Substitutions in a minibinder against UPF0235 protein KKY_3248

The target was UPF0235 protein KKY_3248, from Devosiaceae.

Target sequence: MTGPTFYTLLADGARVGLRVTPNADANRIEGARIRADGACLLAVRVCAPPDKGAANTAVIALLAKALSLPKSALTLASGQTSRTKVILVRGEPGPLFSALESLAAR

Starting binder sequence: PSFLERFERLLSAAAVDFEEEGDYEVAEAARRMKRASPRASRREKRRFLRRLREKLEEVLKRNPDEEPEISLAVAEQLLRELQ

Predicted starting complex, target first:
Amino acid sequence: MTGPTFYTLLADGARVGLRVTPNADANRIEGARIRADGACLLAVRVCAPPDKGAANTAVIALLAKALSLPKSALTLASGQTSRTKVILVRGEPGPLFSALESLAAR
Amino acid sequence: PSFLERFERLLSAAAVDFEEEGDYEVAEAARRMKRASPRASRREKRRFLRRLREKLEEVLKRNPDEEPEISLAVAEQLLRELQ
Repeated sequence: MTGPTFYTLLADGARVGLRVTPNADANRIEGARIRADGACLLAVRVCAPPDKGAANTAVIALLAKALSLPKSALTLASGQTSRTKVILVRGEPGPLFSALESLAAR
Repeated sequence: PSFLERFERLLSAAAVDFEEEGDYEVAEAARRMKRASPRASRREKRRFLRRLREKLEEVLKRNPDEEPEISLAVAEQLLRELQ
């Protein structure tokens, strides 16, 4: 098994943990980051402001594009008003594993 | 993980916390201490952790957030280990 990762594969998808920076200068996935307690999150920057769900919408769009999935396959499971978010992704675990690992290496 | 590994991990995470709050000088100080950490004395590390704790408390008063709270808790744990 690899070291700490920002995702957990499920039978029908993955659970993805994110650290989101809103009001950024670009929409960009920056790769895996280790929190002070050792937890691993995928660092994501979005131009959208944090209020009224704009950042959440932008994060889902960015991640869906990066995973080559429709936005409807992604659901915000937690962190509606937090920079730390969990997204549930529906999809085939094998292709998802490959795509998620490529995001870690950024 | 060793004390040094946890100290350096804290410094990396806190630097990001400070950048997100616009405290770039403090973020750079954390990165500088991380580079110096293998050679820094226990007293130097303790002094920096106290400074870091104070700055994280200031950040949390302005903008409560999970990541700085976790960084603060780790800073406090490391300070207890040095006492």

All structures and effects on binding were computed, and none was measured experimentally.

In our computational screen, the first candidate, with tyrosine in place of both Glu20 and Val74 and alanine in place of Ile70, was predicted to bind far more weakly than the starting binder. Glu20 had formed salt bridges with target Arg19 and Arg83 and a hydrogen bond to Thr21, while Ile70 and Val74 had together covered target Arg35, Ala36 and Asp37. The candidate could not be placed reliably, and no substitution could be singled out. The starting binder remained the working design.

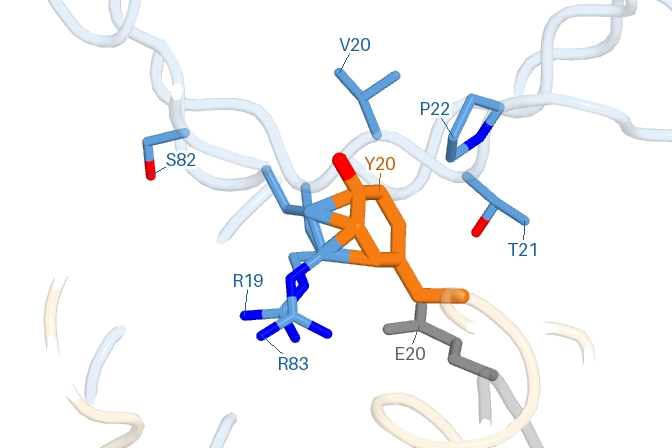
Tyrosine in place of Glu20 near target Arg19, Thr21 and Arg83, with the old side chain gray, the new one orange and target residues blue. These views use one predicted model apiece and draw its polar contacts as dashes; the text counts only contacts that most of the models share.

With glutamate in place of Ile70, the binder was expected to hold the target much less tightly. The isoleucine, on helix 4, had rested against target Arg35 and Asp37. No dependable binding mode emerged, but trading a nonpolar contact for a negative charge beside Asp37 was a plausible cause. Ile70 stayed.

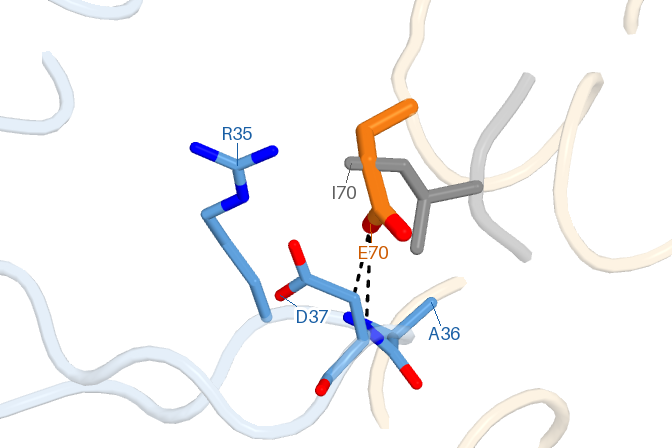
Glutamate in place of Ile70, with target Arg35, Ala36 and Asp37.

Once tyrosine stood in place of Val16 and tryptophan in place of Glu67, the modeled interaction was strengthened. On helix 1, Val16 had made no lasting contact, whereas Tyr16 reached target Arg19 and Arg33 and hydrogen-bonded to Glu30. Trp67 still lay against target Arg19 but lacked the glutamate's salt bridge to Arg35 and hydrogen bond to Thr84. Target Arg19 now paired with binder Asp17 instead of Glu20 and Asp65, and Glu20 also left target Arg83 for Arg45. Aromatic rings pack well against arginine, which may have explained the gain. Both substitutions entered the working design.

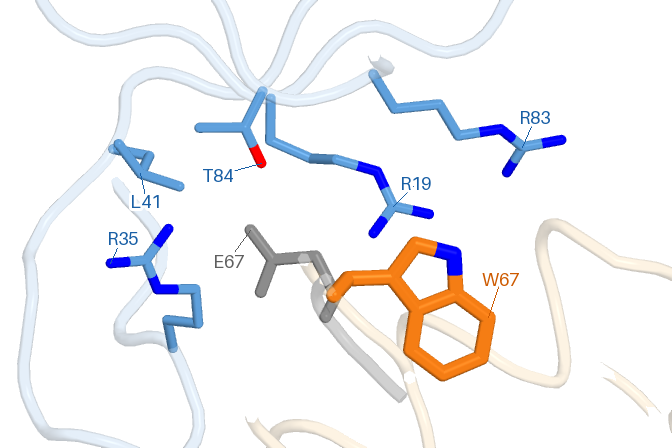
Tryptophan in place of Glu67, with target Arg19, Arg35, Leu41 and Thr84.

With arginine in place of Tyr16, glutamine in place of Glu20 and threonine in place of Glu66, the complex was predicted to be far less stable, and the candidate was dropped. Its position on the target was uncertain. Arg16 may have been repelled by target Arg19 and Arg33, and neutral Gln20 could not have kept the salt bridge to target Arg45. Glu66 had only grazed the surface.

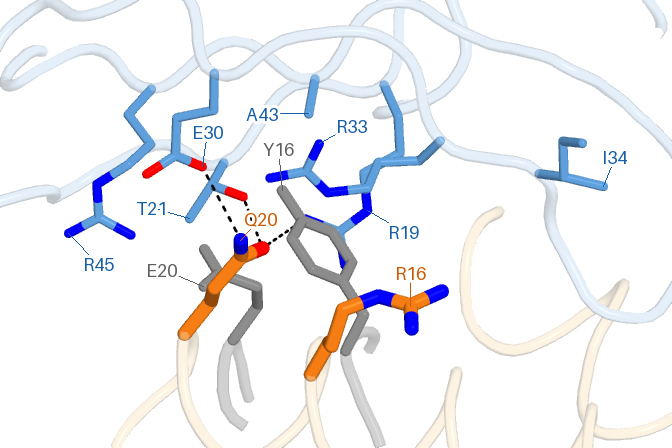
Arginine in place of Tyr16 and glutamine in place of Glu20, with target Arg19, Thr21, Arg33 and Arg45.

Glutamine in place of Arg9 left a weaker predicted binder. From helix 1, Arg9 had lain against target Ile34 and Gly38 and hydrogen-bonded to the Ala36 backbone. Gln9 kept the Ile34 contact but bonded to the backbone of target Ile34 and Arg35 instead. The longer reach of arginine seemed to suit this site, and it was retained.

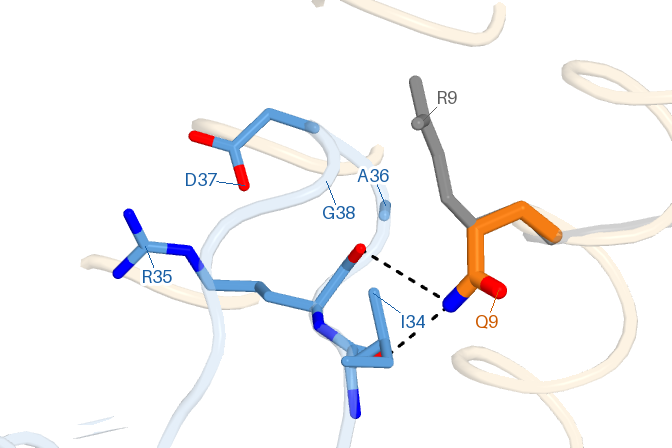
Glutamine in place of Arg9, with target Ile34 through Gly38.

Proline in place of Glu66, together with phenylalanine in place of Trp67, was predicted to weaken binding greatly. Phe67 touched target Arg19, Arg35 and Leu41, but Pro66 made no persistent contact and binder Glu21 lost its salt bridge to target Arg83. Proline may have disturbed helix 4, although its effect could not be separated from that of the smaller ring. Neither was kept.

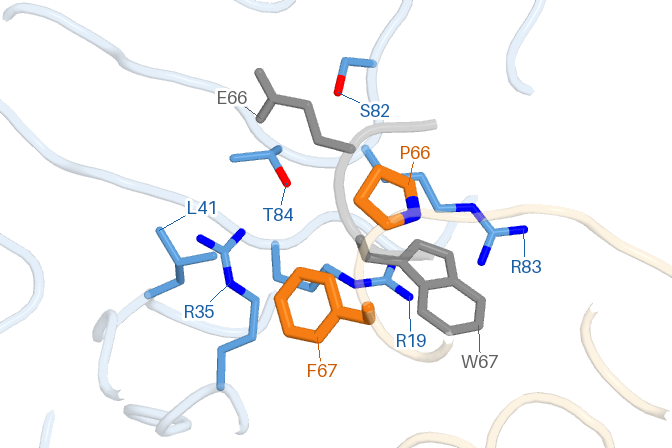
Phenylalanine in place of Trp67 and proline in place of Glu66, with target Arg19, Arg35, Leu41 and Arg83.

Given serine in place of Ala13, the binder was expected to bind less tightly. This helix 1 alanine had sat against target Arg35 and Ala36, while serine met only Ala36. The site probably preferred a methyl group to a polar hydroxyl, and Ala13 stayed.

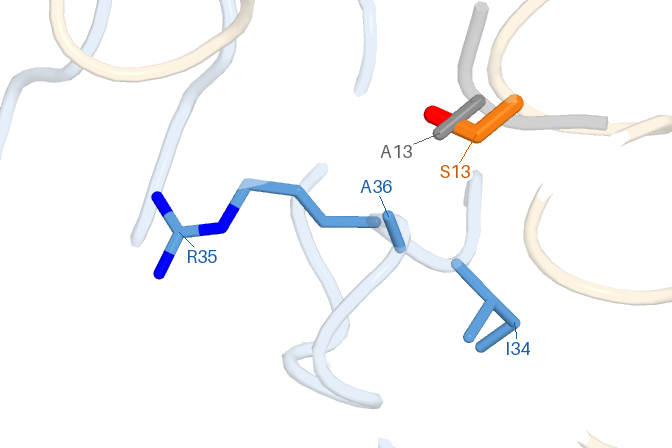
Serine in place of Ala13, with target Ile34, Arg35 and Ala36.

Once asparagine was put in place of Asp17 and arginine in place of Glu54, the computed interaction was severely undermined. The salt bridge from position 17 to target Arg19 became a hydrogen bond, while position 54, on helix 3, stayed off the interface. Binder Arg9 lost its hydrogen bond to target Ala36, although Asp65 and Glu66 gained polar contacts with target Arg83 and Thr84. These mixed changes did not clearly explain so large a loss. The working design was unchanged.

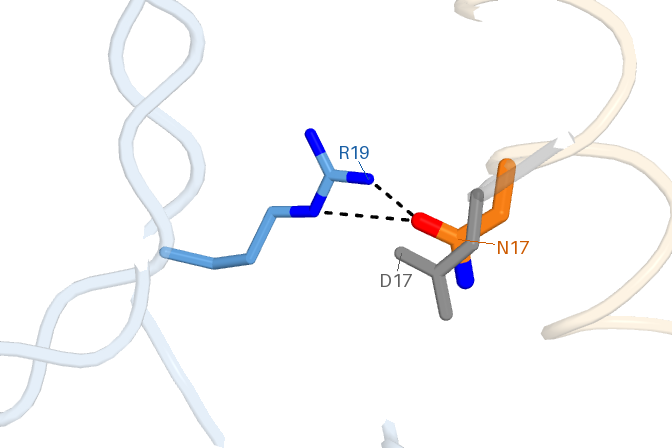
Asparagine in place of Asp17, with target Arg19.

With methionine in place of Arg9 and alanine in place of Glu20, the modeled complex was less stable. Met9 touched target Ile34 but lost Gly38 and the Ala36 backbone bond. Ala20 gave up the hydrogen bond to target Thr21 and the salt bridge to Arg45. Either loss of polar contacts could have mattered, and both substitutions were set aside.

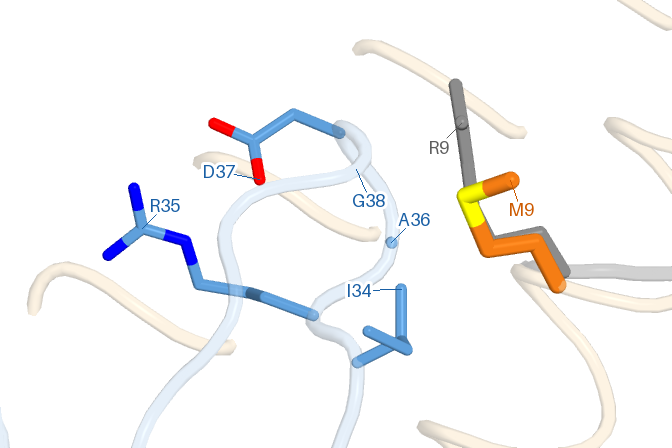
Methionine in place of Arg9, with target Ile34, Ala36 and Gly38.

Tryptophan in place of Arg9, threonine in place of Ala13 and valine in place of Glu21 made for a much weaker predicted binder, which was not pursued. No convincing complex was found. Threonine may have crowded target Arg35 and Ala36, tryptophan may have missed the backbone bond made by Arg9, and valine could not have replaced the salt bridge to target Arg83.

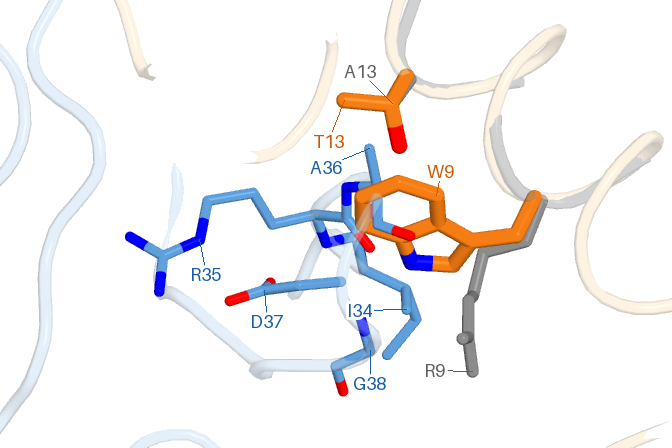
Tryptophan in place of Arg9 and threonine in place of Ala13, overlaid on the earlier design's pose beside target Ile34 through Gly38.

In the screen, glutamate in place of Asp65 was predicted to weaken binding. This loop aspartate had hydrogen-bonded to target Ser82 and the Arg83 backbone, whereas glutamate merely leaned on Arg83. Since the charge was the same, the extra length was the likely problem. Asp65 was retained.

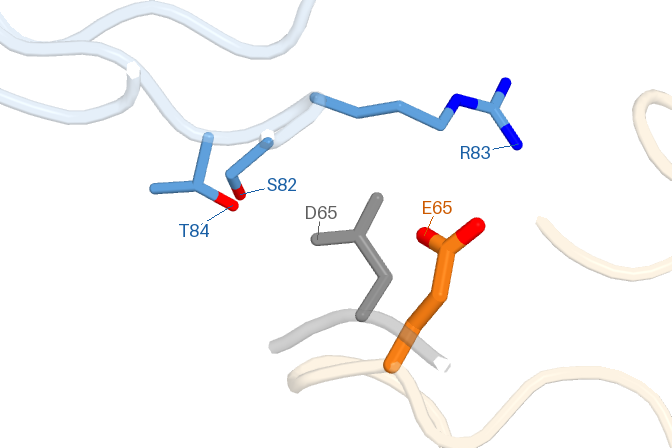
Glutamate in place of Asp65, with target Ser82, Arg83 and Thr84.

With glutamate in place of Asn63, the binder was expected to bind more tightly. Asn63, in the same loop, had made no regular contact, and Glu63 only brushed target Arg83. Direct contacts explained little, though longer-range attraction to the arginine-rich surface may have helped. Glu63 joined the working design.

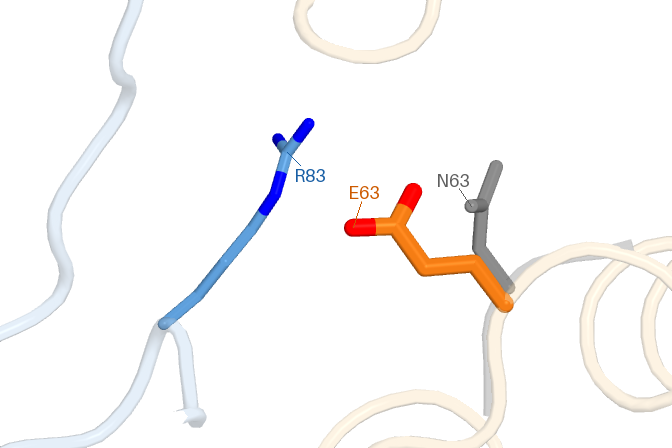
Glutamate in place of Asn63, with target Arg83.

Once the binder carried isoleucine in place of Tyr16, alanine in place of Lys61 and glutamate in place of Trp67, the predicted interaction was greatly weakened. Ile16 touched target Arg33 but no longer Arg19, and position 61 remained out of contact. Glu67 recovered its bonds to target Arg35 and Thr84, while binder Glu20 and Asp65 replaced Asp17 as partners of target Arg19. The new salt bridges apparently did not make up for losing both rings, and the candidate was discarded.

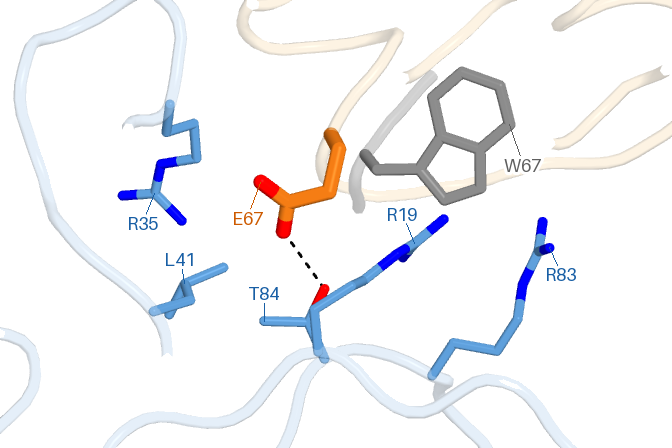
Glutamate in place of Trp67, with target Arg19, Arg35 and Thr84.

With histidine in place of Tyr16 and tyrosine in place of Ile70, the complex was computed to be much less stable, and its geometry was unresolved. Histidine may have covered target Arg19 and Arg33 less well, or tyrosine may have been too bulky against target Arg35 and Asp37. Neither was carried forward.

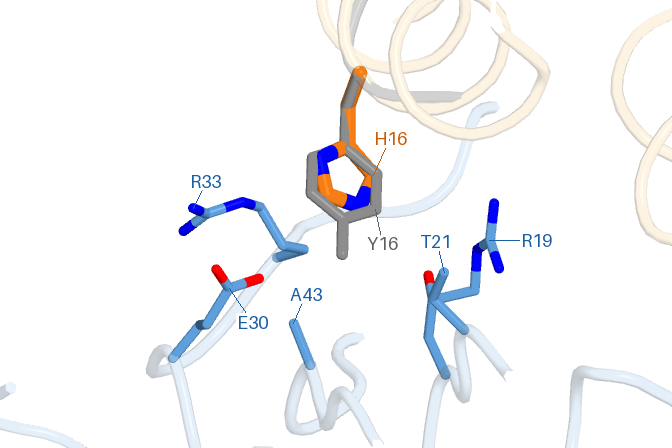
Histidine in place of Tyr16, overlaid on the earlier design's pose beside target Arg19, Glu30 and Arg33.

Glutamate in place of Trp67, on its own, left a far weaker predicted binder. Tryptophan had only skimmed target Arg19 and Arg83 in the working design, while glutamate contacted Arg19 and Arg35 and hydrogen-bonded to Thr84. Binder Glu20 and Asp65 gained salt bridges, but Tyr16 and Asp17 lost their hold on target Arg19, and Asp65 lost its bond to target Ser82. Trp67 was kept, and part of its value perhaps lay in organizing the contacts around that arginine.

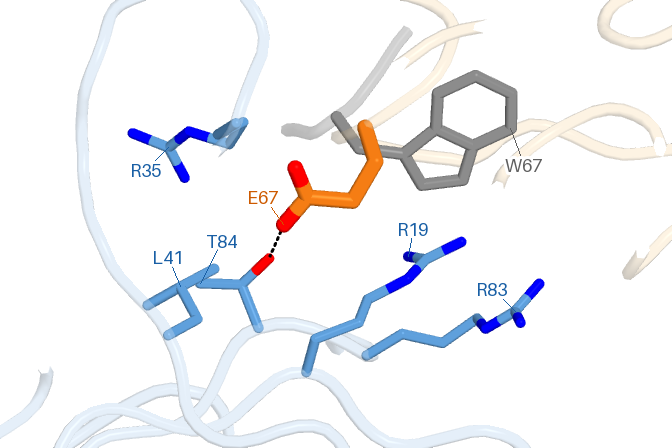
Glutamate in place of Trp67, with target Arg19, Arg35, Arg83 and Thr84.

Leucine in place of Asp17, alanine in place of Ser37 and methionine in place of Glu69 were together predicted to strengthen binding. Leu17 gave up the salt bridge and scarcely met target Arg19, and the other two positions made no sustained contact. Binder Asp65 moved from target Ser82 and Arg83 to pair with Arg19, Glu63 paired with target Arg83, and Glu66 hydrogen-bonded to target Thr84. The benefit may have come from this rearrangement or from the helix-favoring character of the new residues, with no way to credit any one. All three entered the working design.

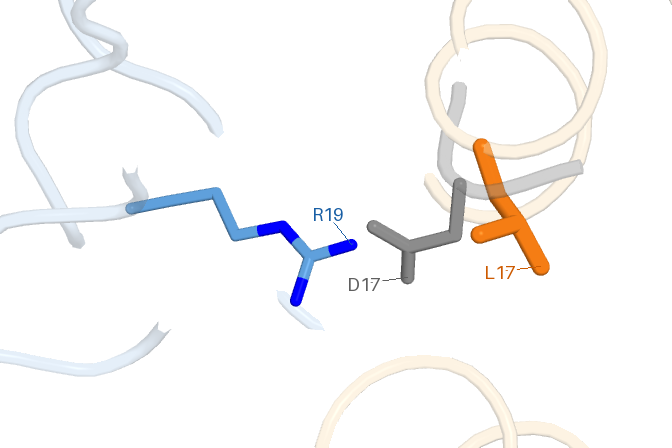
Leucine in place of Asp17, with target Arg19.

With threonine in place of Glu20, tryptophan in place of Asp65 and glutamate in place of Trp67, the binder was expected to bind far less tightly. Thr20 and Trp65 touched target Thr21 and Arg83, respectively, but both positions lost their salt bridges to Arg19. Glu67 paired with that arginine, yet lacked the tryptophan's broad contact, which by now included target Arg33, Ile34, Arg35 and Leu41. Binder Glu66 also lost its bond to target Thr84. The losses probably added up, and the candidate was dropped.

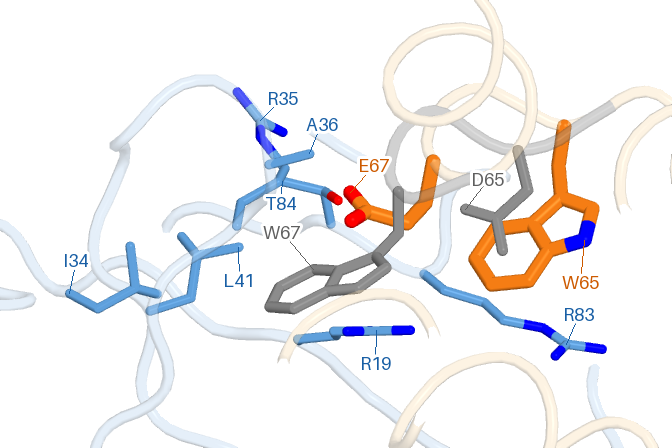
Glutamate in place of Trp67 and tryptophan in place of Asp65, with target Arg19, Arg35, Leu41 and Arg83.

Once arginine alone was put in place of Tyr16, the modeled interaction was severely undermined. The ring had rested on target Arg19, Arg33 and Ala43, and the candidate had no reliable placement. Lost aromatic packing and repulsion between arginines were both reasonable explanations. Tyr16 stayed.

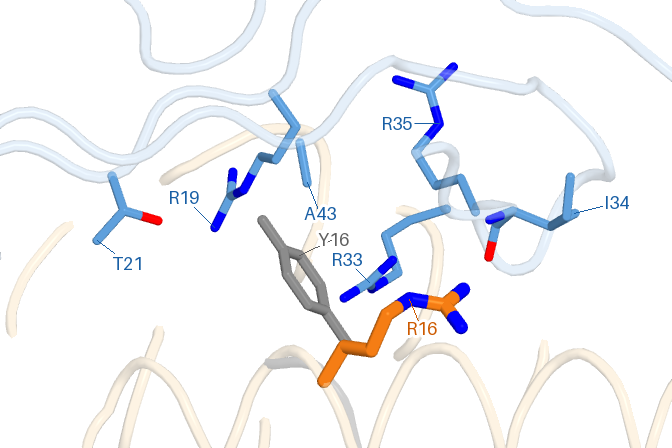
Arginine in place of Tyr16, overlaid on the earlier design's pose beside target Arg19, Arg33 and Ala43.

The best design overall carried Tyr16, Leu17, Ala37, Glu63, Trp67 and Met69. It was predicted to bind far better than the starting binder, with a confidently modeled interface.

Final binder sequence: PSFLERFERLLSAAAYLFEEEGDYEVAEAARRMKRAAPRASRREKRRFLRRLREKLEEVLKREPDEWPMISLAVAEQLLRELQ

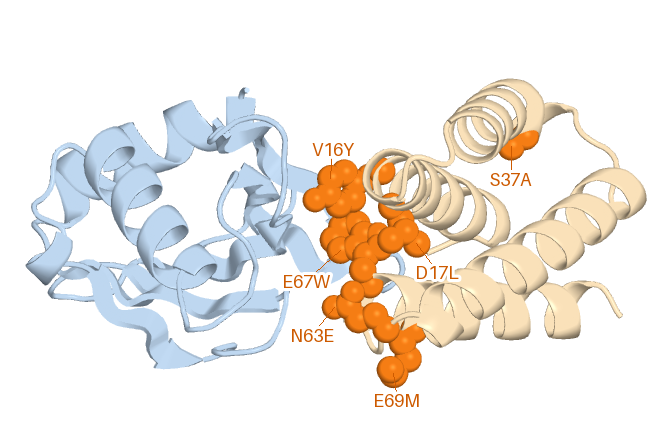
The final complex, with the target pale blue, the binder pale orange and side chains that differ from the start as orange spheres.

Against this target, the predictions favored aromatic side chains lying on the arginine-rich strands: binder Tyr16 on target Arg19, Arg33 and Ala43, and Trp67 across target Arg19, Arg33 through Arg35 and Leu41. Acidic residues surrounded them, with binder Glu20 and the short Asp65 pairing with target Arg19, Glu63 with target Arg83, and Glu66 with target Arg35. Along target Ile34 through Gly38, the preferred binder residues were a long hydrogen-bond donor at Arg9, a small nonpolar side chain at Ala13 and aliphatic packing at Ile70, accompanied by Val74, which was never varied alone. The predictions disfavored positive charge at binder position 16, glutamate at 65, 67 or 70, and serine at 13, and extra salt bridges did not compensate for giving up the aromatic rings.